The starting design is a 92-residue helical minibinder that lays two helices against a CENP-V/GFA domain-containing protein from Pseudomonadota. None of these binders was made or assayed; structures and outcomes alike are computed.

Target sequence: MNELAPNKISCLCGVVTLTTKPIKQQFTACHCGMCRRWGGGPLLAVDCGTEVQFDGDEFVAIYNSSEWAERGFCKKCGTHLFYRLKESREYQIPVGLFEEVVTLKFGLQVFIDRKPDYYTFADITQKMSEEEIYEMYKPKS

Starting binder: GAHRTLFQMKMVMNDLWDAAFEKDDEELQELAEEVLKAQDGAKSEEEAIEAWKQFIHDAEEKIDDPEMQEMFRELKELLEEMEEEEEEEKKQ

The predicted pose of the binder on its target:
Amino acid sequence: MNELAPNKISCLCGVVTLTTKPIKQQFTACHCGMCRRWGGGPLLAVDCGTEVQFDGDEFVAIYNSSEWAERGFCKKCGTHLFYRLKESREYQIPVGLFEEVVTLKFGLQVFIDRKPDYYTFADITQKMSEEEIYEMYKPKS
Amino acid sequence: GAHRTLFQMKMVMNDLWDAAFEKDDEELQELAEEVLKAQDGAKSEEEAIEAWKQFIHDAEEKIDDPEMQEMFRELKELLEEMEEEEEEEKKQ
Repeated sequence: MNELAPNKISCLCGVVTLTTKPIKQQFTACHCGMCRRWGGGPLLAVDCGTEVQFDGDEFVAIYNSSEWAERGFCKKCGTHLFYRLKESREYQIPVGLFEEVVTLKFGLQVFIDRKPDYYTFADITQKMSEEEIYEMYKPKS
Repeated sequence: GAHRTLFQMKMVMNDLWDAAFEKDDEELQELAEEVLKAQDGAKSEEEAIEAWKQFIHDAEEKIDDPEMQEMFRELKELLEEMEEEEEEEKKQ
């Protein structure tokens, strides 16, 4: 059983810490244009659900990046801390923030049709296009 | 159609693969990686379907967890649906 204990993760300068744990055994690369513009490359993140506890809240800046989502970062050092859905409060946490050993598999690439040509991951992953991602959010009727 | 069915198969497969990691089932993890490689290399939807049929054949006797059995059953049903849609499209 791989029941994970909560992880303590921090921004580069240490003034913000998060306590959370992945709810998936896999992390995802998002190749969409917004993620690439935000961080200088694809966003590599793991789903941590809604159970995220902050310490150092006063140093967390929030950018309202779209109609449905916002992005958090440390206002002191700039470290990107999360992508968060506004209504559900579900968090995607950059996988690189997890300093301790977390056994996560690179398992999924999304918006693969938006990936520029200048990089390619060698890993074998599931891949979904922008259209396929939107199909996941369509009503089932 | 077949397009919607394919994304549903990808969704179920991702959940199954995640469960394989959670249970530390290395053999099922490897089988899942092989079908993903075959899907990536497929030159037609027919080749992709054959890769999925091979995965089902290889994995069928290895799944004994109830949740994973449910996911596996769903995957088999989606594959059958996808085959039927392909056959109908070829008859046009």

Helix 1 runs from the target helix carrying Glu132 and Glu135, across the strand at Gln126 to Met128, to a patch around Gln25 and Lys105. Helix 2 sits alongside target Ile124 to Lys127. Each round is compared with the baseline, meaning the best design so far.

Round 1 puts valine in place of Phe7, which lies against target Glu132, Glu135 and Met136, and leucine in place of Asn14, whose backbone hydrogen-bonds to target Gln26. The predicted hold is tighter, and both swaps join the baseline. Val7 keeps the same partners, while Leu14 adds packing against target Leu108 and Gln126. That nonpolar contact may help, though neither swap is tested alone.

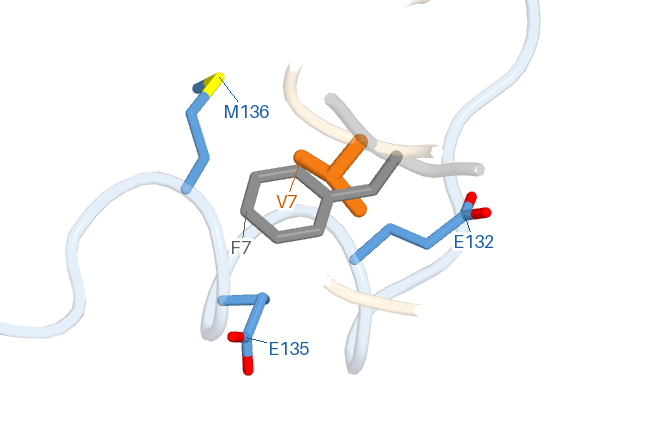
Valine in place of Phe7 beside target Glu132, Glu135 and Met136, with the old side chain gray, the new orange and the target blue. Here and below, any dashes link polar atoms that lie close in one sampled model; the text follows the consensus of the predictions, so the two can differ.

Round 2 tries glutamine in place of that Leu14 and arginine in place of Glu33, which touches target Ile124. The variant's modelled binding parallels the baseline, which stands. Gln14 keeps leucine's contacts and adds hydrogen bonds to target Gln26 and the Gly107 backbone; Arg33 still meets Ile124. Binder Trp17 loses some packing, perhaps offsetting the new bonds.

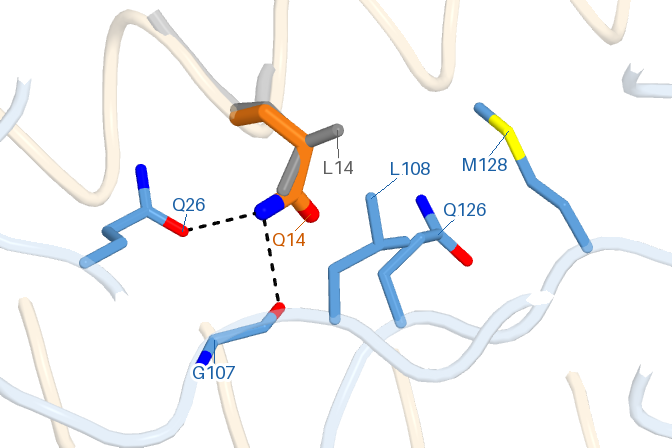
Glutamine in place of Leu14, with target Gln26, Gly107, Leu108 and Gln126.

Round 3 has tryptophan in place of Phe21, which rests on target Gln25 and Lys105, and arginine in place of Glu22, also on Gln25. Predicted binding is no different, so neither stays. Both retain their contacts, and Trp21 adds packing and a hydrogen bond at target Thr103, possibly balanced by packing lost at binder Trp17 and Asp18.

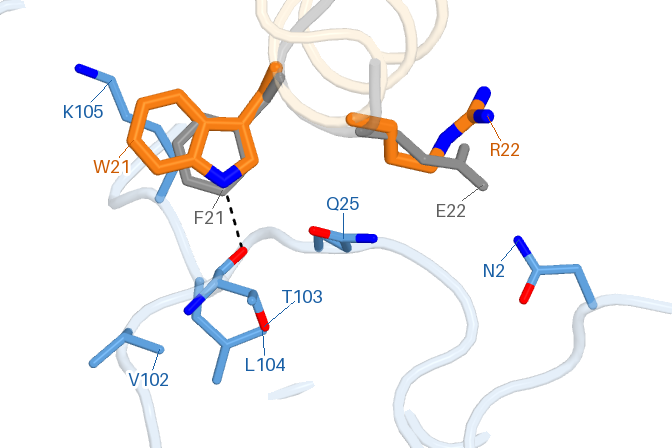
Tryptophan in place of Phe21 and arginine in place of Glu22, near target Gln25, Thr103 and Lys105.

Round 4 combines tyrosine in place of Arg4, tryptophan in place of Lys10, leucine in place of Trp17 and threonine in place of Phe21. Arg4 salt-bridges target Glu135, and both old aromatics touch target Lys105. Lys10 salt-bridges target Glu132, lies along Gln126 and Met128, and hydrogen-bonds the Lys127 backbone. This binder is predicted to underperform the baseline badly and is dropped. No reliable pose emerges; losing both salt bridges is a plausible cause, but the swaps can't be separated.

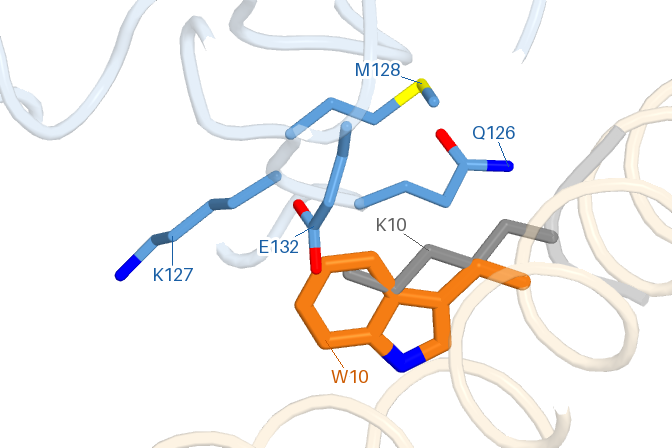
Tryptophan in place of Lys10, with target Gln126, Lys127, Met128 and Glu132.

Round 5 uses arginine in place of Phe21, the ring on target Gln25 and Lys105. The computed verdict is neutral, and the baseline stays. Arg21 still leans on Lys105 and hydrogen-bonds the target's Gln25 backbone, suggesting that a ring is optional here.

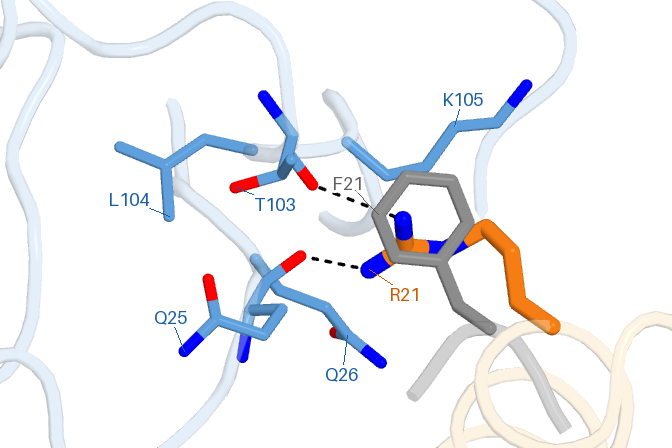
Arginine in place of Phe21, near target Gln25, Thr103 and Lys105.

Round 6 brings phenylalanine in place of Val7, leucine in place of Lys10, leucine in place of Lys37 and asparagine in place of Gln39. Val7 and Lys10 both meet target Glu132, Lys37 touches target Ile124, and Gln39 hydrogen-bonds target Gln126. Predicted affinity decreases sharply, and the set is discarded. The pose is too uncertain to read, but Lys10 is a suspect, since round 4 also removes it.

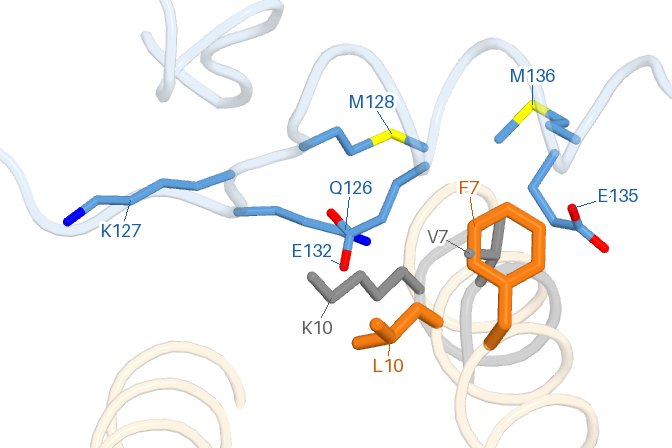
Phenylalanine in place of Val7 and leucine in place of Lys10, with target Met128, Glu132 and Met136.

Round 7 makes a single swap, arginine in place of Lys10, the residue linking target Glu132 and the Lys127 backbone. The modelled hold is far looser, with no dependable pose, so lysine stays. Positive charge alone is apparently insufficient. Arginine's longer side chain and broad, flat tip may not fit where lysine's compact amine serves both partners.

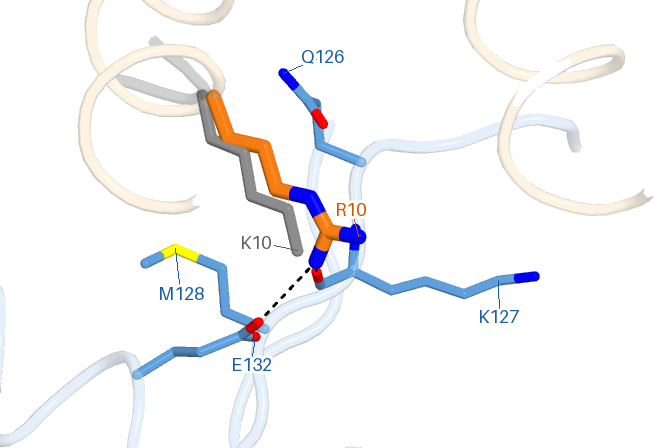
Arginine in place of Lys10, with target Gln126, Lys127, Met128 and Glu132.

Round 8 tries aspartate in place of Glu22, which lies against target Gln25. The variant's predicted binding matches the baseline, so glutamate remains. Asp22 keeps the contact and adds a hydrogen bond to Gln25, while binder Asp18 loses one to target Gln26, perhaps an even trade.

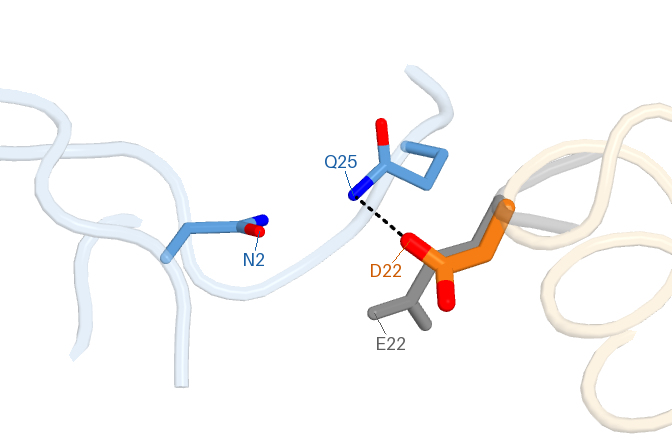
Aspartate in place of Glu22, beside target Asn2 and Gln25.

Round 9 pairs proline in place of Lys10, the partner of target Glu132, with arginine in place of Phe21, on target Gln25 and Lys105. This makes predicted binding much weaker and is rejected. The binder can't be placed with confidence. Arg21 alone is neutral, so proline is the likely cause: it removes the amine and tends to break helices.

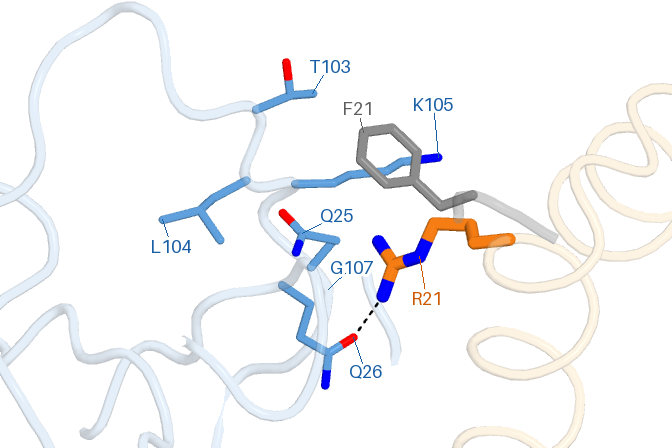
Arginine in place of Phe21, with target Gln25, Gln26, Lys105 and Gly107.

Round 10 puts asparagine in place of Asp18, which touches target Lys24 and hydrogen-bonds to Gln25 and Gln26. The binder bearing it is predicted to outperform the baseline and replaces it. Asn18 only grazes target Lys24 and Gln26, so the local contacts don't explain the gain. Farther off, binder Lys10 adds a backbone hydrogen bond to target Gln126, and binder Met11 regains contact with target Met128.

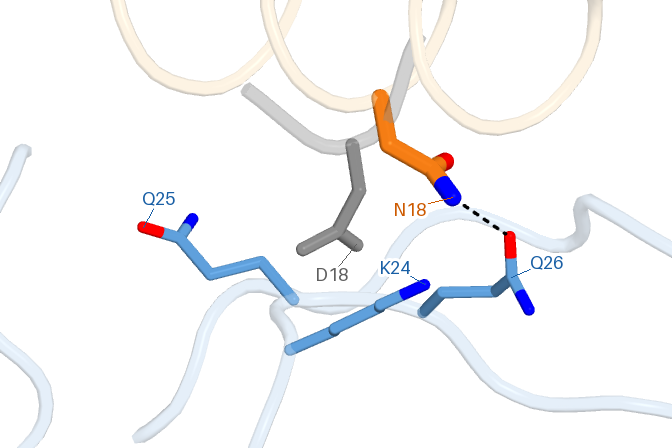
Asparagine in place of Asp18, beside target Lys24, Gln25 and Gln26.

Round 11 edits helix 2, with glutamate in place of Gln29, which has no lasting target contact, and tryptophan in place of Leu36, which covers target Ile124, Thr125 and Gln126. The pair is computed to stabilize binding and is carried forward. Glu29 salt-bridges target Lys105, while Trp36 covers the same stretch as leucine, presumably burying more surface. This round alone can't divide the credit.

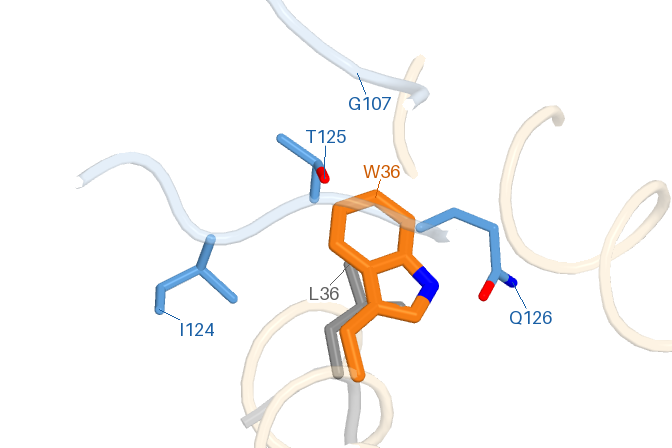
Tryptophan in place of Leu36, with target Gly107, Ile124, Thr125 and Gln126.

Round 12 has tyrosine in place of Leu14, now nestled against target Gln26, Gly107 and Leu108. Expected affinity decreases, so leucine stays. Tyr14 touches the same residues, but binder Lys10 loses its packing against target Met128. The bulkier ring may nudge the helix out of position.

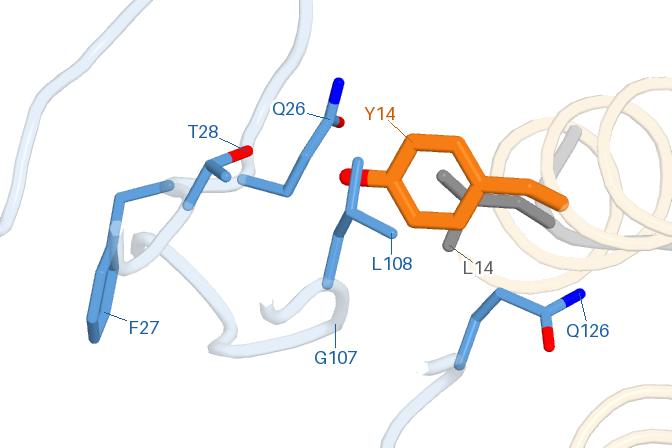
Tyrosine in place of Leu14, near target Gln26, Gly107 and Leu108.

Round 13 tries alanine in place of Glu29, the salt-bridge partner of target Lys105. The predicted hold is about as it was, and the baseline keeps Glu29. Ala29 makes no steady contact, and binder Glu33 also loses a bridge to that lysine. These bridges look dispensable, which points to Trp36 as the main source of the round 11 gain.

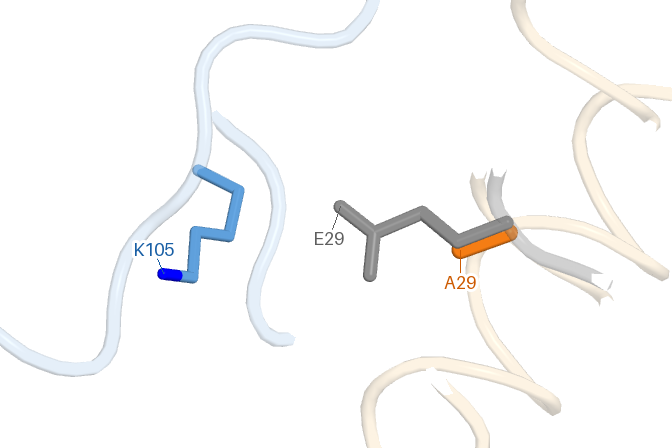
Alanine in place of Glu29, with target Lys105.

Round 14 combines valine in place of Arg4, which salt-bridges target Glu135 and hydrogen-bonds its backbone and that of Lys138, with leucine in place of Lys10, still tied to target Glu132 and Lys127. The variant's modelled binding falls far below the baseline, and it is dropped. There is no trustworthy pose. Losing Lys10 could suffice, because leucine's side chain offers neither charge nor hydrogen bonds.

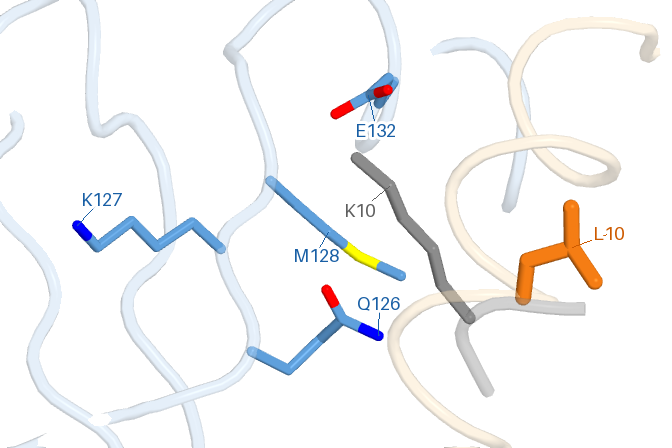
Leucine in place of Lys10, overlaid on the earlier design's pose, with target Gln126, Lys127, Met128 and Glu132.

Round 15 puts histidine in place of Arg4, at target Glu135 and Lys138. This makes predicted binding no different, and arginine remains. His4 manages only a hydrogen bond to Glu135, so this salt bridge seems optional, reinforcing the case that Lys10 drives the previous result.

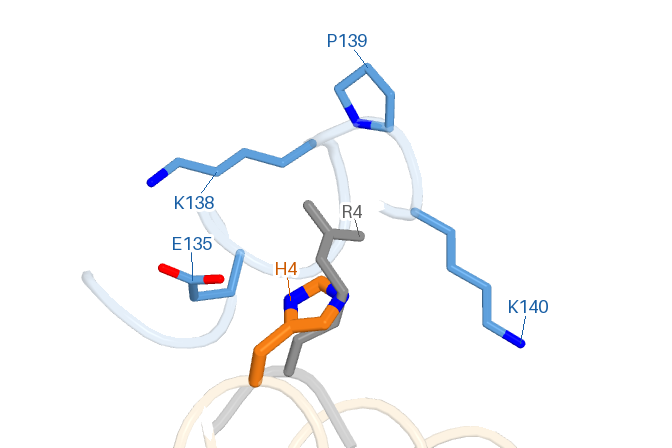
Histidine in place of Arg4, near target Glu135, Lys138, Pro139 and Lys140.

Round 16 uses isoleucine in place of Phe21, on target Gln25 and Lys105, and lysine in place of Glu61, a helix 3 residue without steady target contact. This binder is predicted to perform like the baseline, so neither swap is kept. Ile21 meets the same partners, apparently an adequate substitute for the ring, and Lys61 finds none.

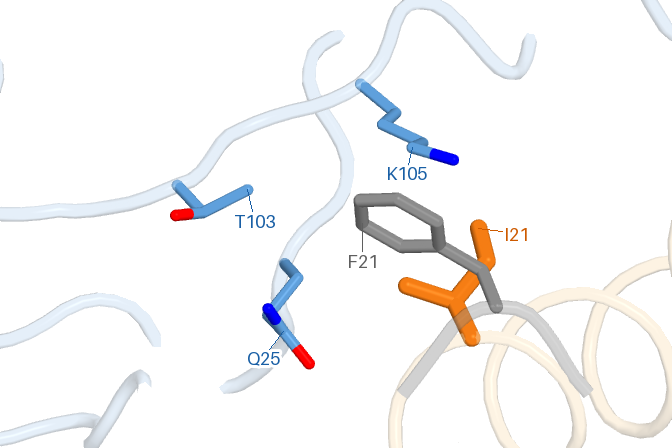
Isoleucine in place of Phe21, with target Gln25, Thr103 and Lys105.

Round 17 brings leucine in place of His3, phenylalanine in place of Trp17, isoleucine in place of Phe21 and glutamine in place of Val35. His3 touches target Glu131 and Glu135, Trp17 target Lys105 and Gly107, and Phe21 target Gln25 and Lys105; Val35 has no regular target partner. Predicted affinity increases, and all four enter the baseline. Leu3, Phe17 and Ile21 keep those contacts, Phe17 adds target Gln26, and Gln35 stays unengaged. The smaller ring at position 17 may seat better, but no variant isolates it.

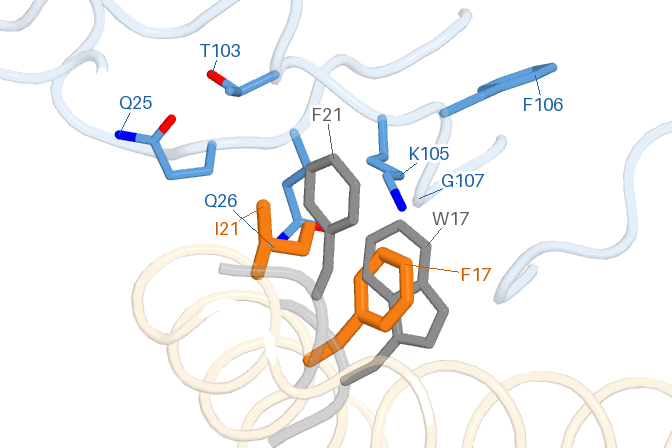
Phenylalanine in place of Trp17 and isoleucine in place of Phe21, near target Gln25, Gln26, Lys105 and Gly107.

That design is the overall best, with a confidently modelled interface and far better predicted binding than the start. It carries Leu3, Val7, Leu14, Phe17, Asn18, Ile21, Glu29, Gln35 and Trp36.

Final binder: GALRTLVQMKMVMLDLFNAAIEKDDEELEELAEEQWKAQDGAKSEEEAIEAWKQFIHDAEEKIDDPEMQEMFRELKELLEEMEEEEEEEKKQ

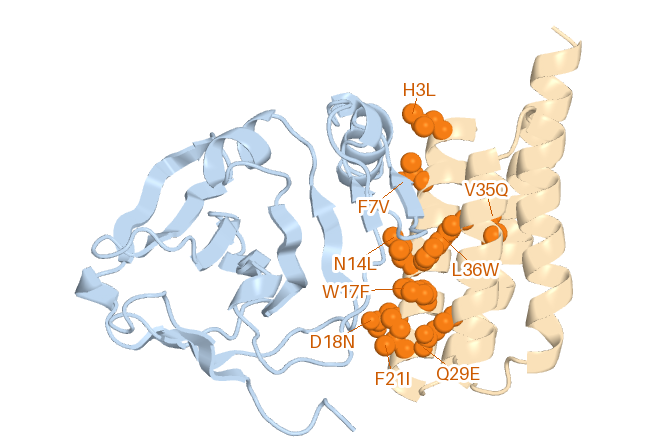
The whole final complex, with the target pale blue, the binder pale orange and side chains that differ from the start as orange spheres.

Above all, the predictions favor lysine at binder position 10, joining target Glu132 to the Lys127 backbone. Around it they favor moderately sized nonpolar side chains on helix 1 (Val7, Leu14 and Phe17, each introduced alongside other swaps), asparagine over aspartate at 18, and probably a broad tryptophan at 36 across target Ile124 to Gln126. Binder positions 4, 21, 22 and 29 tolerate some variety, and extra polar bonds there show no predicted benefit. They disfavor a ring as bulky as tyrosine at 14 and, most strongly, every variant tried that replaces Lys10, even with arginine.